Fitting a minibinder to NAD(P)H-dependent oxidoreductase subunit E

A protein surface that mixes oily side chains with polar groups poses a double problem. A binder has to cover the oily parts closely, while offering hydrogen bonds to the polar atoms it cuts off from water. The site considered here, on NAD(P)H-dependent oxidoreductase subunit E from the Terrabacteria group, spreads such a mixture across helices and loops.

Target sequence: MANHKEPTDKDILDAIENQPKISKITVLSSLLAISNKFHYIPKKAVEIVAKYNDKTVNDVWGVASFYTNFRFTPPGDITLDICWGPTCHILGSQKILKEVHGLLGINQEGETKDGKVTLRYSTCLGACSQGPVFAIDHKLFGKASLSKIKEKISDI

Starting minibinder, 82 residues: GPSEEELLANNPYAQEVKRKFQRLISKYKKMKDGDKMKKIVRKEVKKEIKKLIKEYPMSKEDLKLVKLMFKKAKKSLDIMLN

All structures and outcomes here come from a prediction model rather than from measurement, and real binding may differ.

Each trial alters the template, meaning the best design so far, and its substitutions carry forward only if the variant ranks higher. Residues of the target are labelled as such, and all others belong to the binder.

1. N10S and Q15L change a helix 1 asparagine that grazes target W84 and H89, and a helix 2 glutamine that rests on target W84. Predicted binding is essentially unchanged, so the starting design remains the template. S10 makes a backbone hydrogen bond to target W84, and L15 lies against target W84 and Y121, while R19 loses touch with target S122. These changes may offset each other.

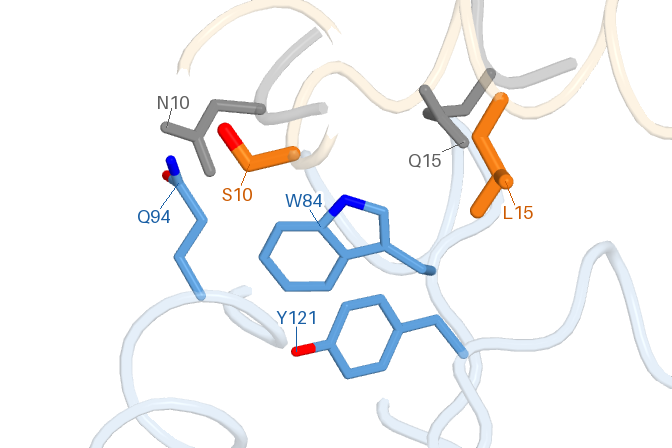
N10S and Q15L beside target W84, Q94 and Y121, with old side chains in gray, new ones in orange and target residues in blue. Dashes in these pictures mark polar contacts in a single prediction; only those that persist from model to model count as bonds in the text.

2. K30Y replaces a loop lysine that has no consistent contact with the target. The calculation favors it, and Y30 enters the template. The tyrosine only brushes target I22 and N36, but elsewhere E16 meets target T123, F21 meets target Y67, and Q22 hydrogen-bonds to the backbone of target T68. The benefit may be indirect, through better seating of helix 2.

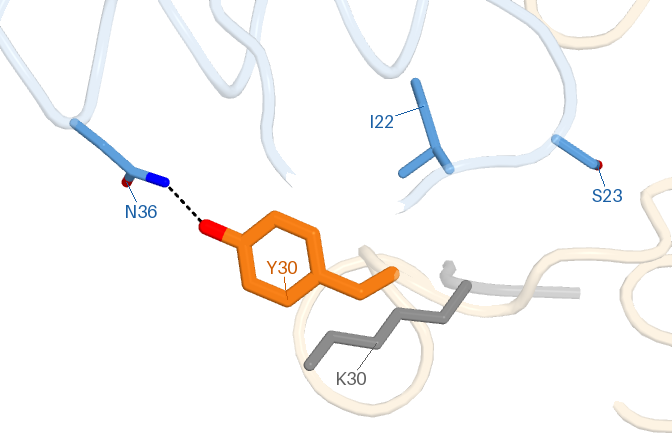
K30Y with target I22, S23 and N36.

3. I79H and M80A alter neighbors in helix 4. I79 touches target V63, while M80 nestles among target L28, V63 and Y67 and forms backbone-to-backbone hydrogen bonds with target V27 and L28. The result is a large predicted loss, and both are dropped. The model cannot place this variant with confidence. A more polar ring and a much shorter side chain probably leave the hydrophobic patch poorly covered, though their effects cannot be separated.

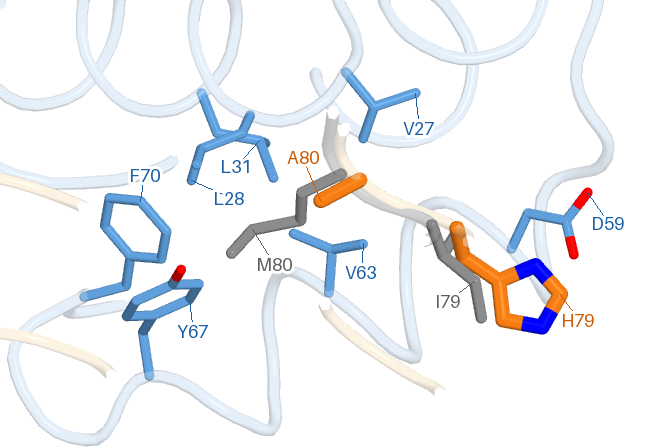
I79H and M80A with target residues including L28, D59, V63 and Y67.

4. N10E puts a negative charge where the asparagine lightly touches target H89. The variant ranks about level with the template and is not kept. E10 only skims target W84 and H89, probably too peripheral a position for the charge to matter. Elsewhere, Y30 reaches target P20 and S26 loses a hydrogen bond to target N69.

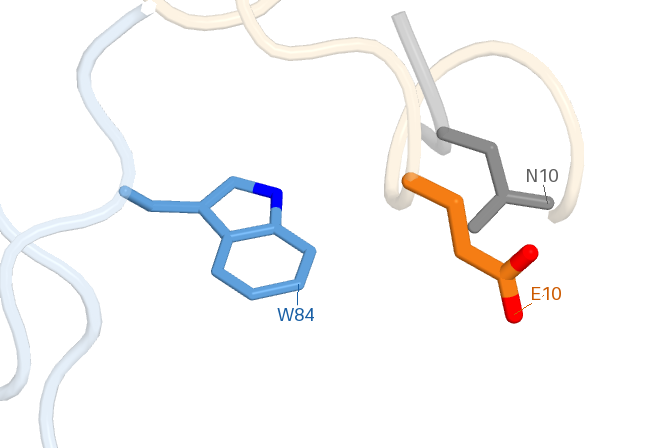
N10E next to target W84.

5. E16N and Y30F remove a charge lying against target P86 and T123, and the hydroxyl of a ring that grazes target I22 and N36. Predicted binding stays much the same, and the template stands. N16 retains only target P86, and F30 brushes target I22 and S23. R19 gains a hydrogen bond to target T68 as S26 loses its bond to target N69. Neither the charge nor the hydroxyl seems essential in this pairing.

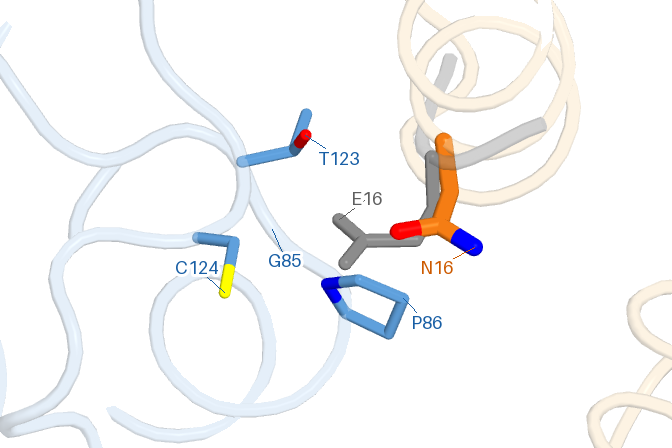
E16N with target G85, P86, T123 and C124.

6. K18M and Q22L make two helix 2 positions hydrophobic. K18 lies on target F66 and hydrogen-bonds to its backbone, while Q22 touches target Y67 and N69 and bonds to both the backbone and side chain of target T68. The pair is strongly disfavored by the calculation and discarded. No reliable binding arrangement emerges, plausibly because neither new side chain can supply the hydrogen bonds that this stretch of target needs when covered.

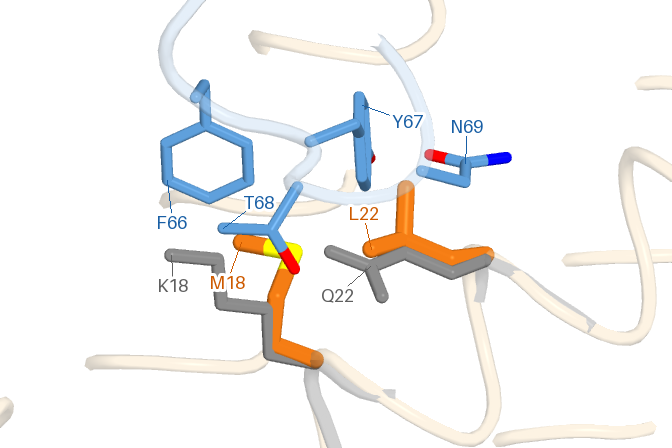
K18M and Q22L, laid onto the earlier design's pose, with target F66, Y67, T68 and N69.

7. L52V shortens a helix 3 leucine in marginal contact with target P86. Predicted binding is weaker, so leucine stays. Valine keeps the same faint contact, and Q22 no longer rests on target N69. The contacts offer little explanation, though valine's lower preference for helices could unsettle the binder's fold.

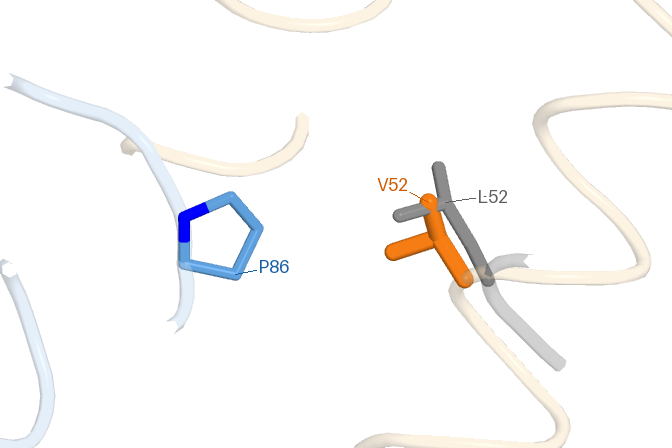
L52V near target P86.

8. Q22N trims a methylene from the glutamine that hydrogen-bonds to target T68 and touches target Y67 and N69. This brings a predicted gain, and N22 joins the template. The shorter amide bonds to the backbones of target F66 and T68 while staying against target Y67. Among other shifts, K18 gives up its bond to target F66, F21 moves from target Y67 to target F66, and S26 bonds to target Y67. Asparagine's reach seems to suit the spacing of these backbone groups.

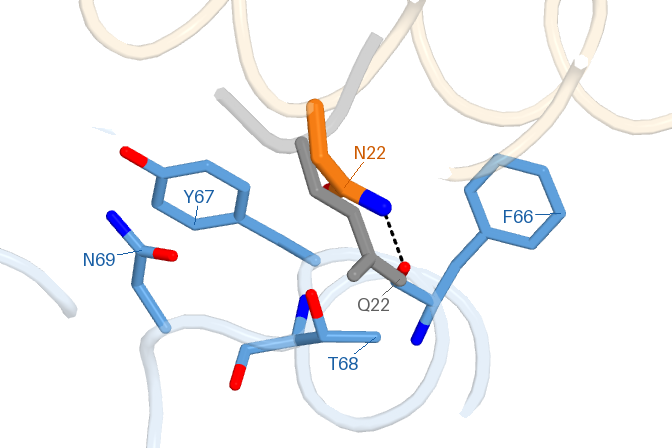
Q22N with target F66, Y67, T68 and N69.

9. R19F and K29L exchange positive charges for hydrophobic groups, at a helix 2 arginine lying along target S122 and T123 and a loop lysine resting on target L32. Predicted binding is reduced, and neither is retained. Both new residues keep those contacts, with F19 adding target Y121 and L29 adding target L28, but S26 loses its hydrogen bond to target N69. The lost charges or polar bonding may outweigh the extra packing.

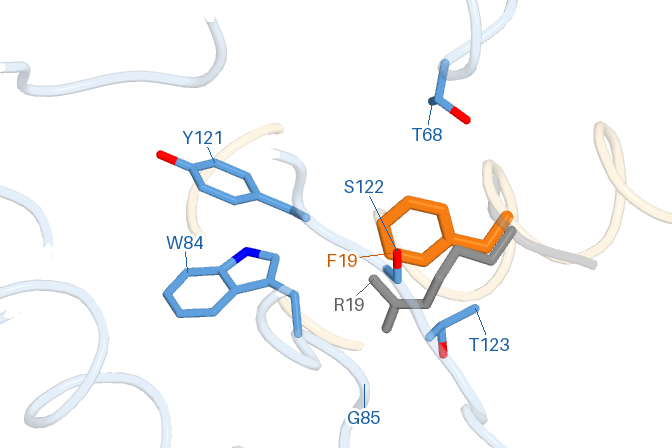
R19F with target residues including W84, Y121, S122 and T123.

10. K72W places a large aromatic ring where a helix 4 lysine leans on target F66. The calculation shows no clear preference, leaving K72 in the template. Tryptophan touches the same phenylalanine and finds no further partner, which may be why its bulk adds nothing.

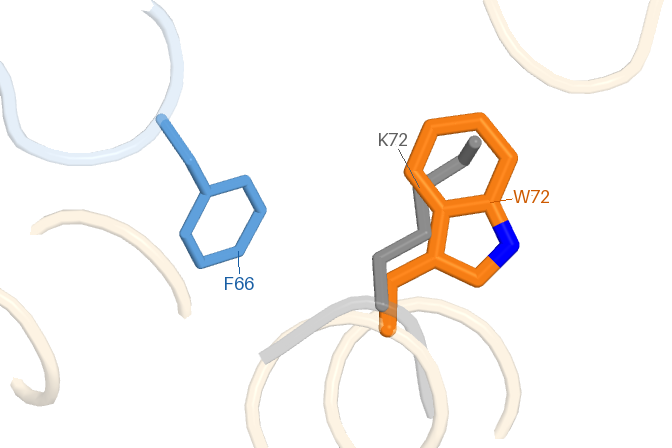
K72W beside target F66.

11. I25M swaps a branched helix 2 side chain, in contact with target L28 and Y67, for a flexible one. With predicted binding about the same, isoleucine remains. Methionine keeps both partners and appears to be an equivalent hydrophobic filler. Gains elsewhere, including M37 against target L28, come with the loss of the hydrogen bond from S26 to target Y67.

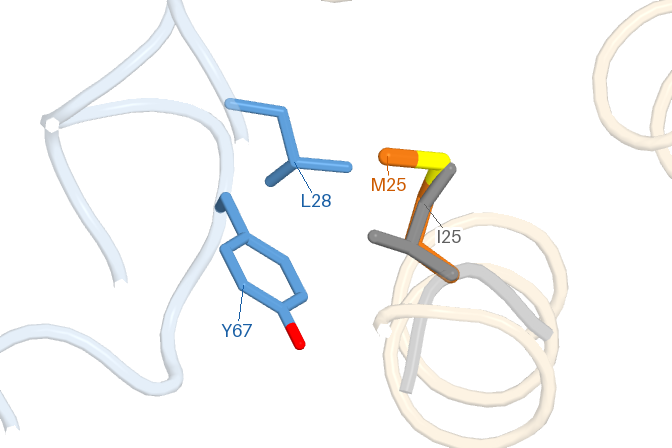
I25M with target L28 and Y67.

12. L81Y enlarges a leucine at the end of helix 4 that sits against target L28. Predicted binding is far weaker, and the substitution is dropped. Tyrosine still touches target L28, and K72 parts from target F66. So small a change in contacts does not explain the outcome, although the rigid ring may fit less comfortably than leucine.

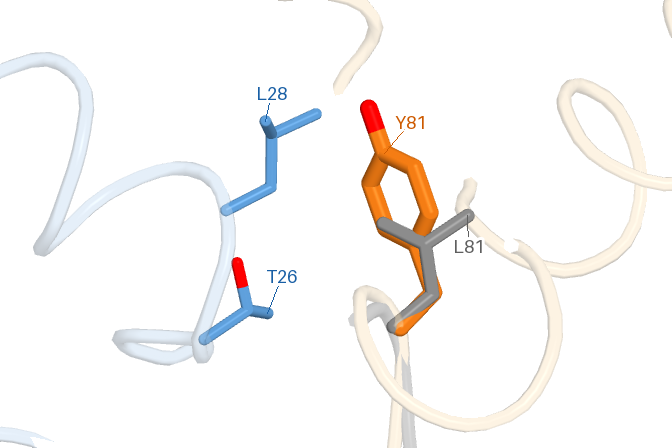
L81Y with target T26 and L28.

13. I25Y introduces an aromatic ring where isoleucine meets target L28 and Y67. The calculation strongly disfavors it, so I25 stays. The model finds no dependable placement for the binder. Since methionine is tolerated here, the space probably accepts a moderate or flexible hydrophobic chain but not a broad ring tipped with a hydroxyl.

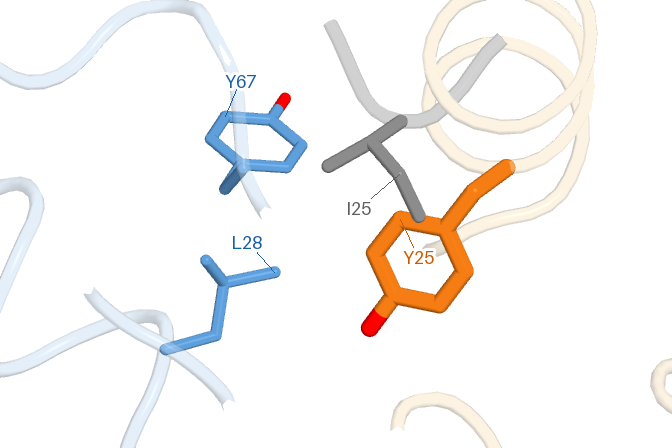
I25Y with target L28 and Y67.

14. S26D and S76I replace a helix 2 serine that hydrogen-bonds to target Y67 and N69, and a helix 4 serine that touches target F66. Predicted binding is improved, and both enter the template. D26 preserves the hydrogen bonds and also presses on target Y67, while I76 spans target V63 and F66. M69 and K72 leave target F66, and I25 leaves target L28. Firmer polar bonding and better hydrophobic coverage are both plausible, but neither substitution can be credited alone.

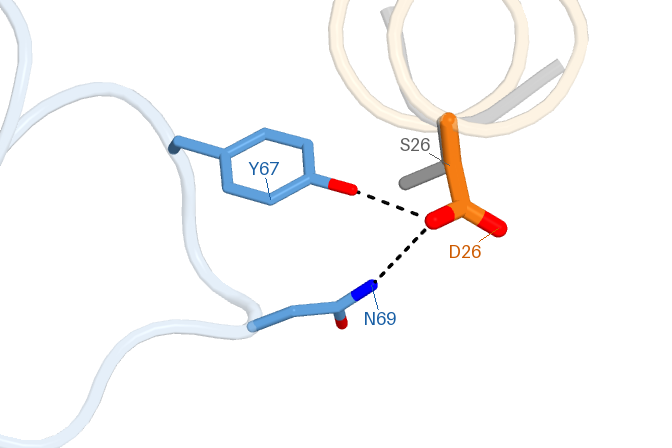
S26D with target Y67 and N69.

15. K29L, now by itself, replaces the lysine resting on target L32. The outcome is a predicted loss, and lysine is kept. Leucine touches target L28 and L32, yet hydrogen bonds from N22 to target T68 and from Y30 to target N36 disappear. It may pull the binder away from its polar partners, and could also have contributed to the result of trial 9.

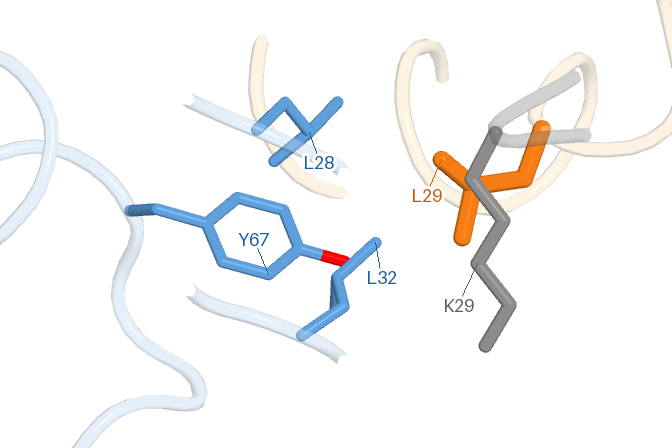
K29L with target L28, L32 and Y67.

16. I79V takes a carbon from the isoleucine lying against target D59 and V63. Predicted binding hardly moves, and the template is unaltered. Valine reaches the same residues, suggesting that a smaller branched chain suffices, even though distant contacts from A9 to target W84 and from P12 to target P86 lapse.

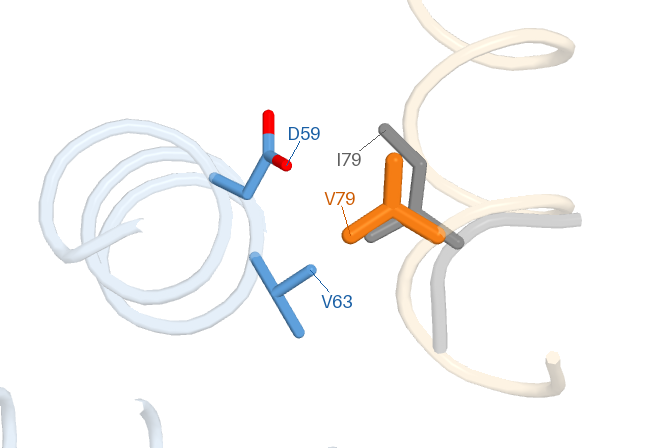
I79V with target D59 and V63.

17. K29Q and M80I change the lysine on target L32 and the methionine that touches target L28 and V63, whose backbone bonds to target T26 and L28. Predicted binding is greatly reduced, and both are set aside. Q29 merely grazes target L28 and L32. I80 keeps only target V63, without the backbone bonds, and N22 loses its bond to the backbone of target T68. Methionine's long, unbranched chain may help seat this end of helix 4, although K29Q could share the blame.

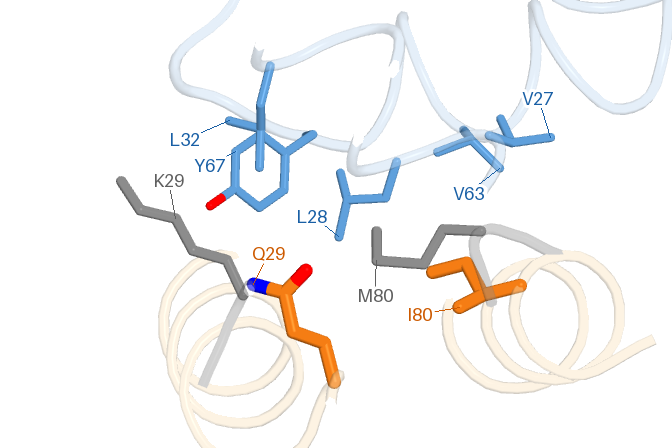
K29Q and M80I with target V27, L28, L32, V63 and Y67.

18. Y13F and K18H alter helix 2 residues that rest on target P86 and F66, respectively. There is no appreciable predicted gain or loss, so neither carries forward. F13 has no stable target contact, whereas H18 stays on target F66 and hydrogen-bonds to its backbone. A9 also loses its bond to target W84. These effects may cancel, or each may be small.

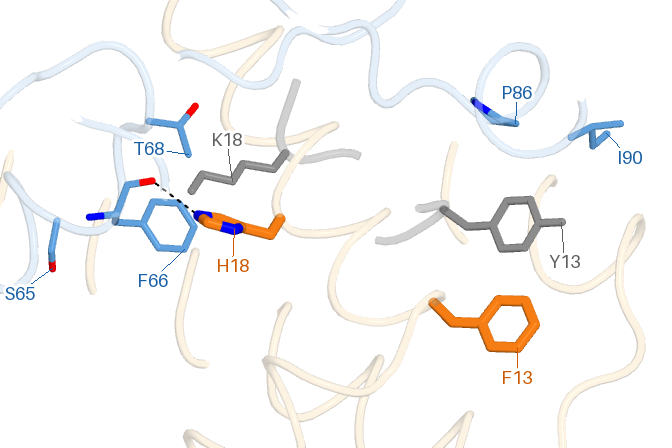
Y13F and K18H with target S65, F66, T68, P86 and I90.

19. N10I puts a hydrophobic chain where asparagine skims target W84, H89 and Q94. The calculation rates the two designs about equally, and N10 stays. Isoleucine makes the same glancing contacts, while the backbone bond from A9 to target W84 is lost. Together with the serine and glutamate variants, this suggests a tolerant position at the rim.

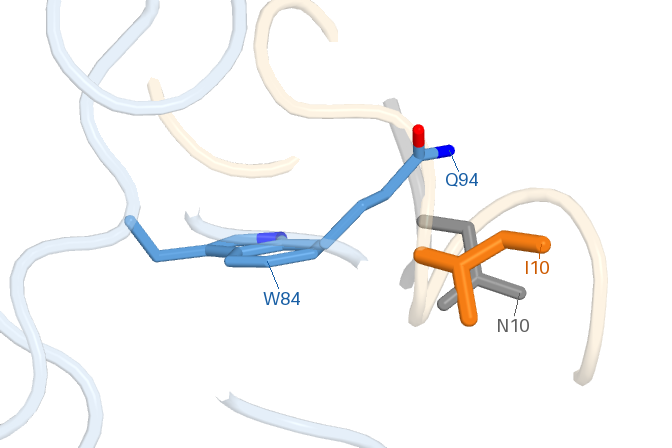
N10I with target W84 and Q94.

The best design overall is the template from trial 14, carrying Q22N, S26D, K30Y and S76I. Its predicted binding is much stronger than that of the start, and its interface is modelled with confidence.

Final sequence: GPSEEELLANNPYAQEVKRKFNRLIDKYKYMKDGDKMKKIVRKEVKKEIKKLIKEYPMSKEDLKLVKLMFKKAKKILDIMLN

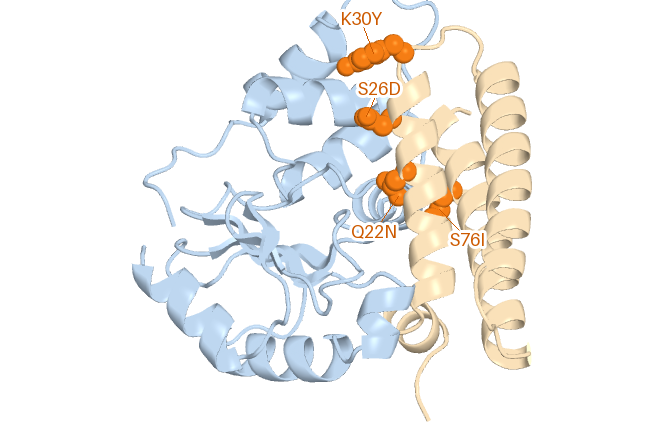
The whole final complex, with the target in pale blue, the binder in pale orange and side chains that differ from the start as orange spheres.

Against this target, the predictions favor a binder that pairs short polar side chains on helix 2 with aliphatic ones on helix 4. On helix 2, asparagine at position 22 meets the backbones of target F66 and T68, and aspartate at 26 bonds to target Y67 and N69. Position 18 accepts lysine or histidine in the combinations tried, and position 25 takes isoleucine or methionine. In the following loop, the calculation prefers lysine at 29 and an aromatic ring at 30. On helix 4, it favors covering target L28, V63 and F66 with isoleucine at 76 (introduced only alongside D26), isoleucine or valine at 79, methionine at 80 and leucine at 81. Positions 10 and 72 leave room for variation.

The predictions argue against tyrosine at 25 or 81, leucine at 29, valine at 52, and making 18 and 22 hydrophobic together. Replacing M80 also looks risky, though both variants that do so carry a second substitution. Added hydrophobic contact appears to be favored only where it fits the available space and preserves the hydrogen bonds around it.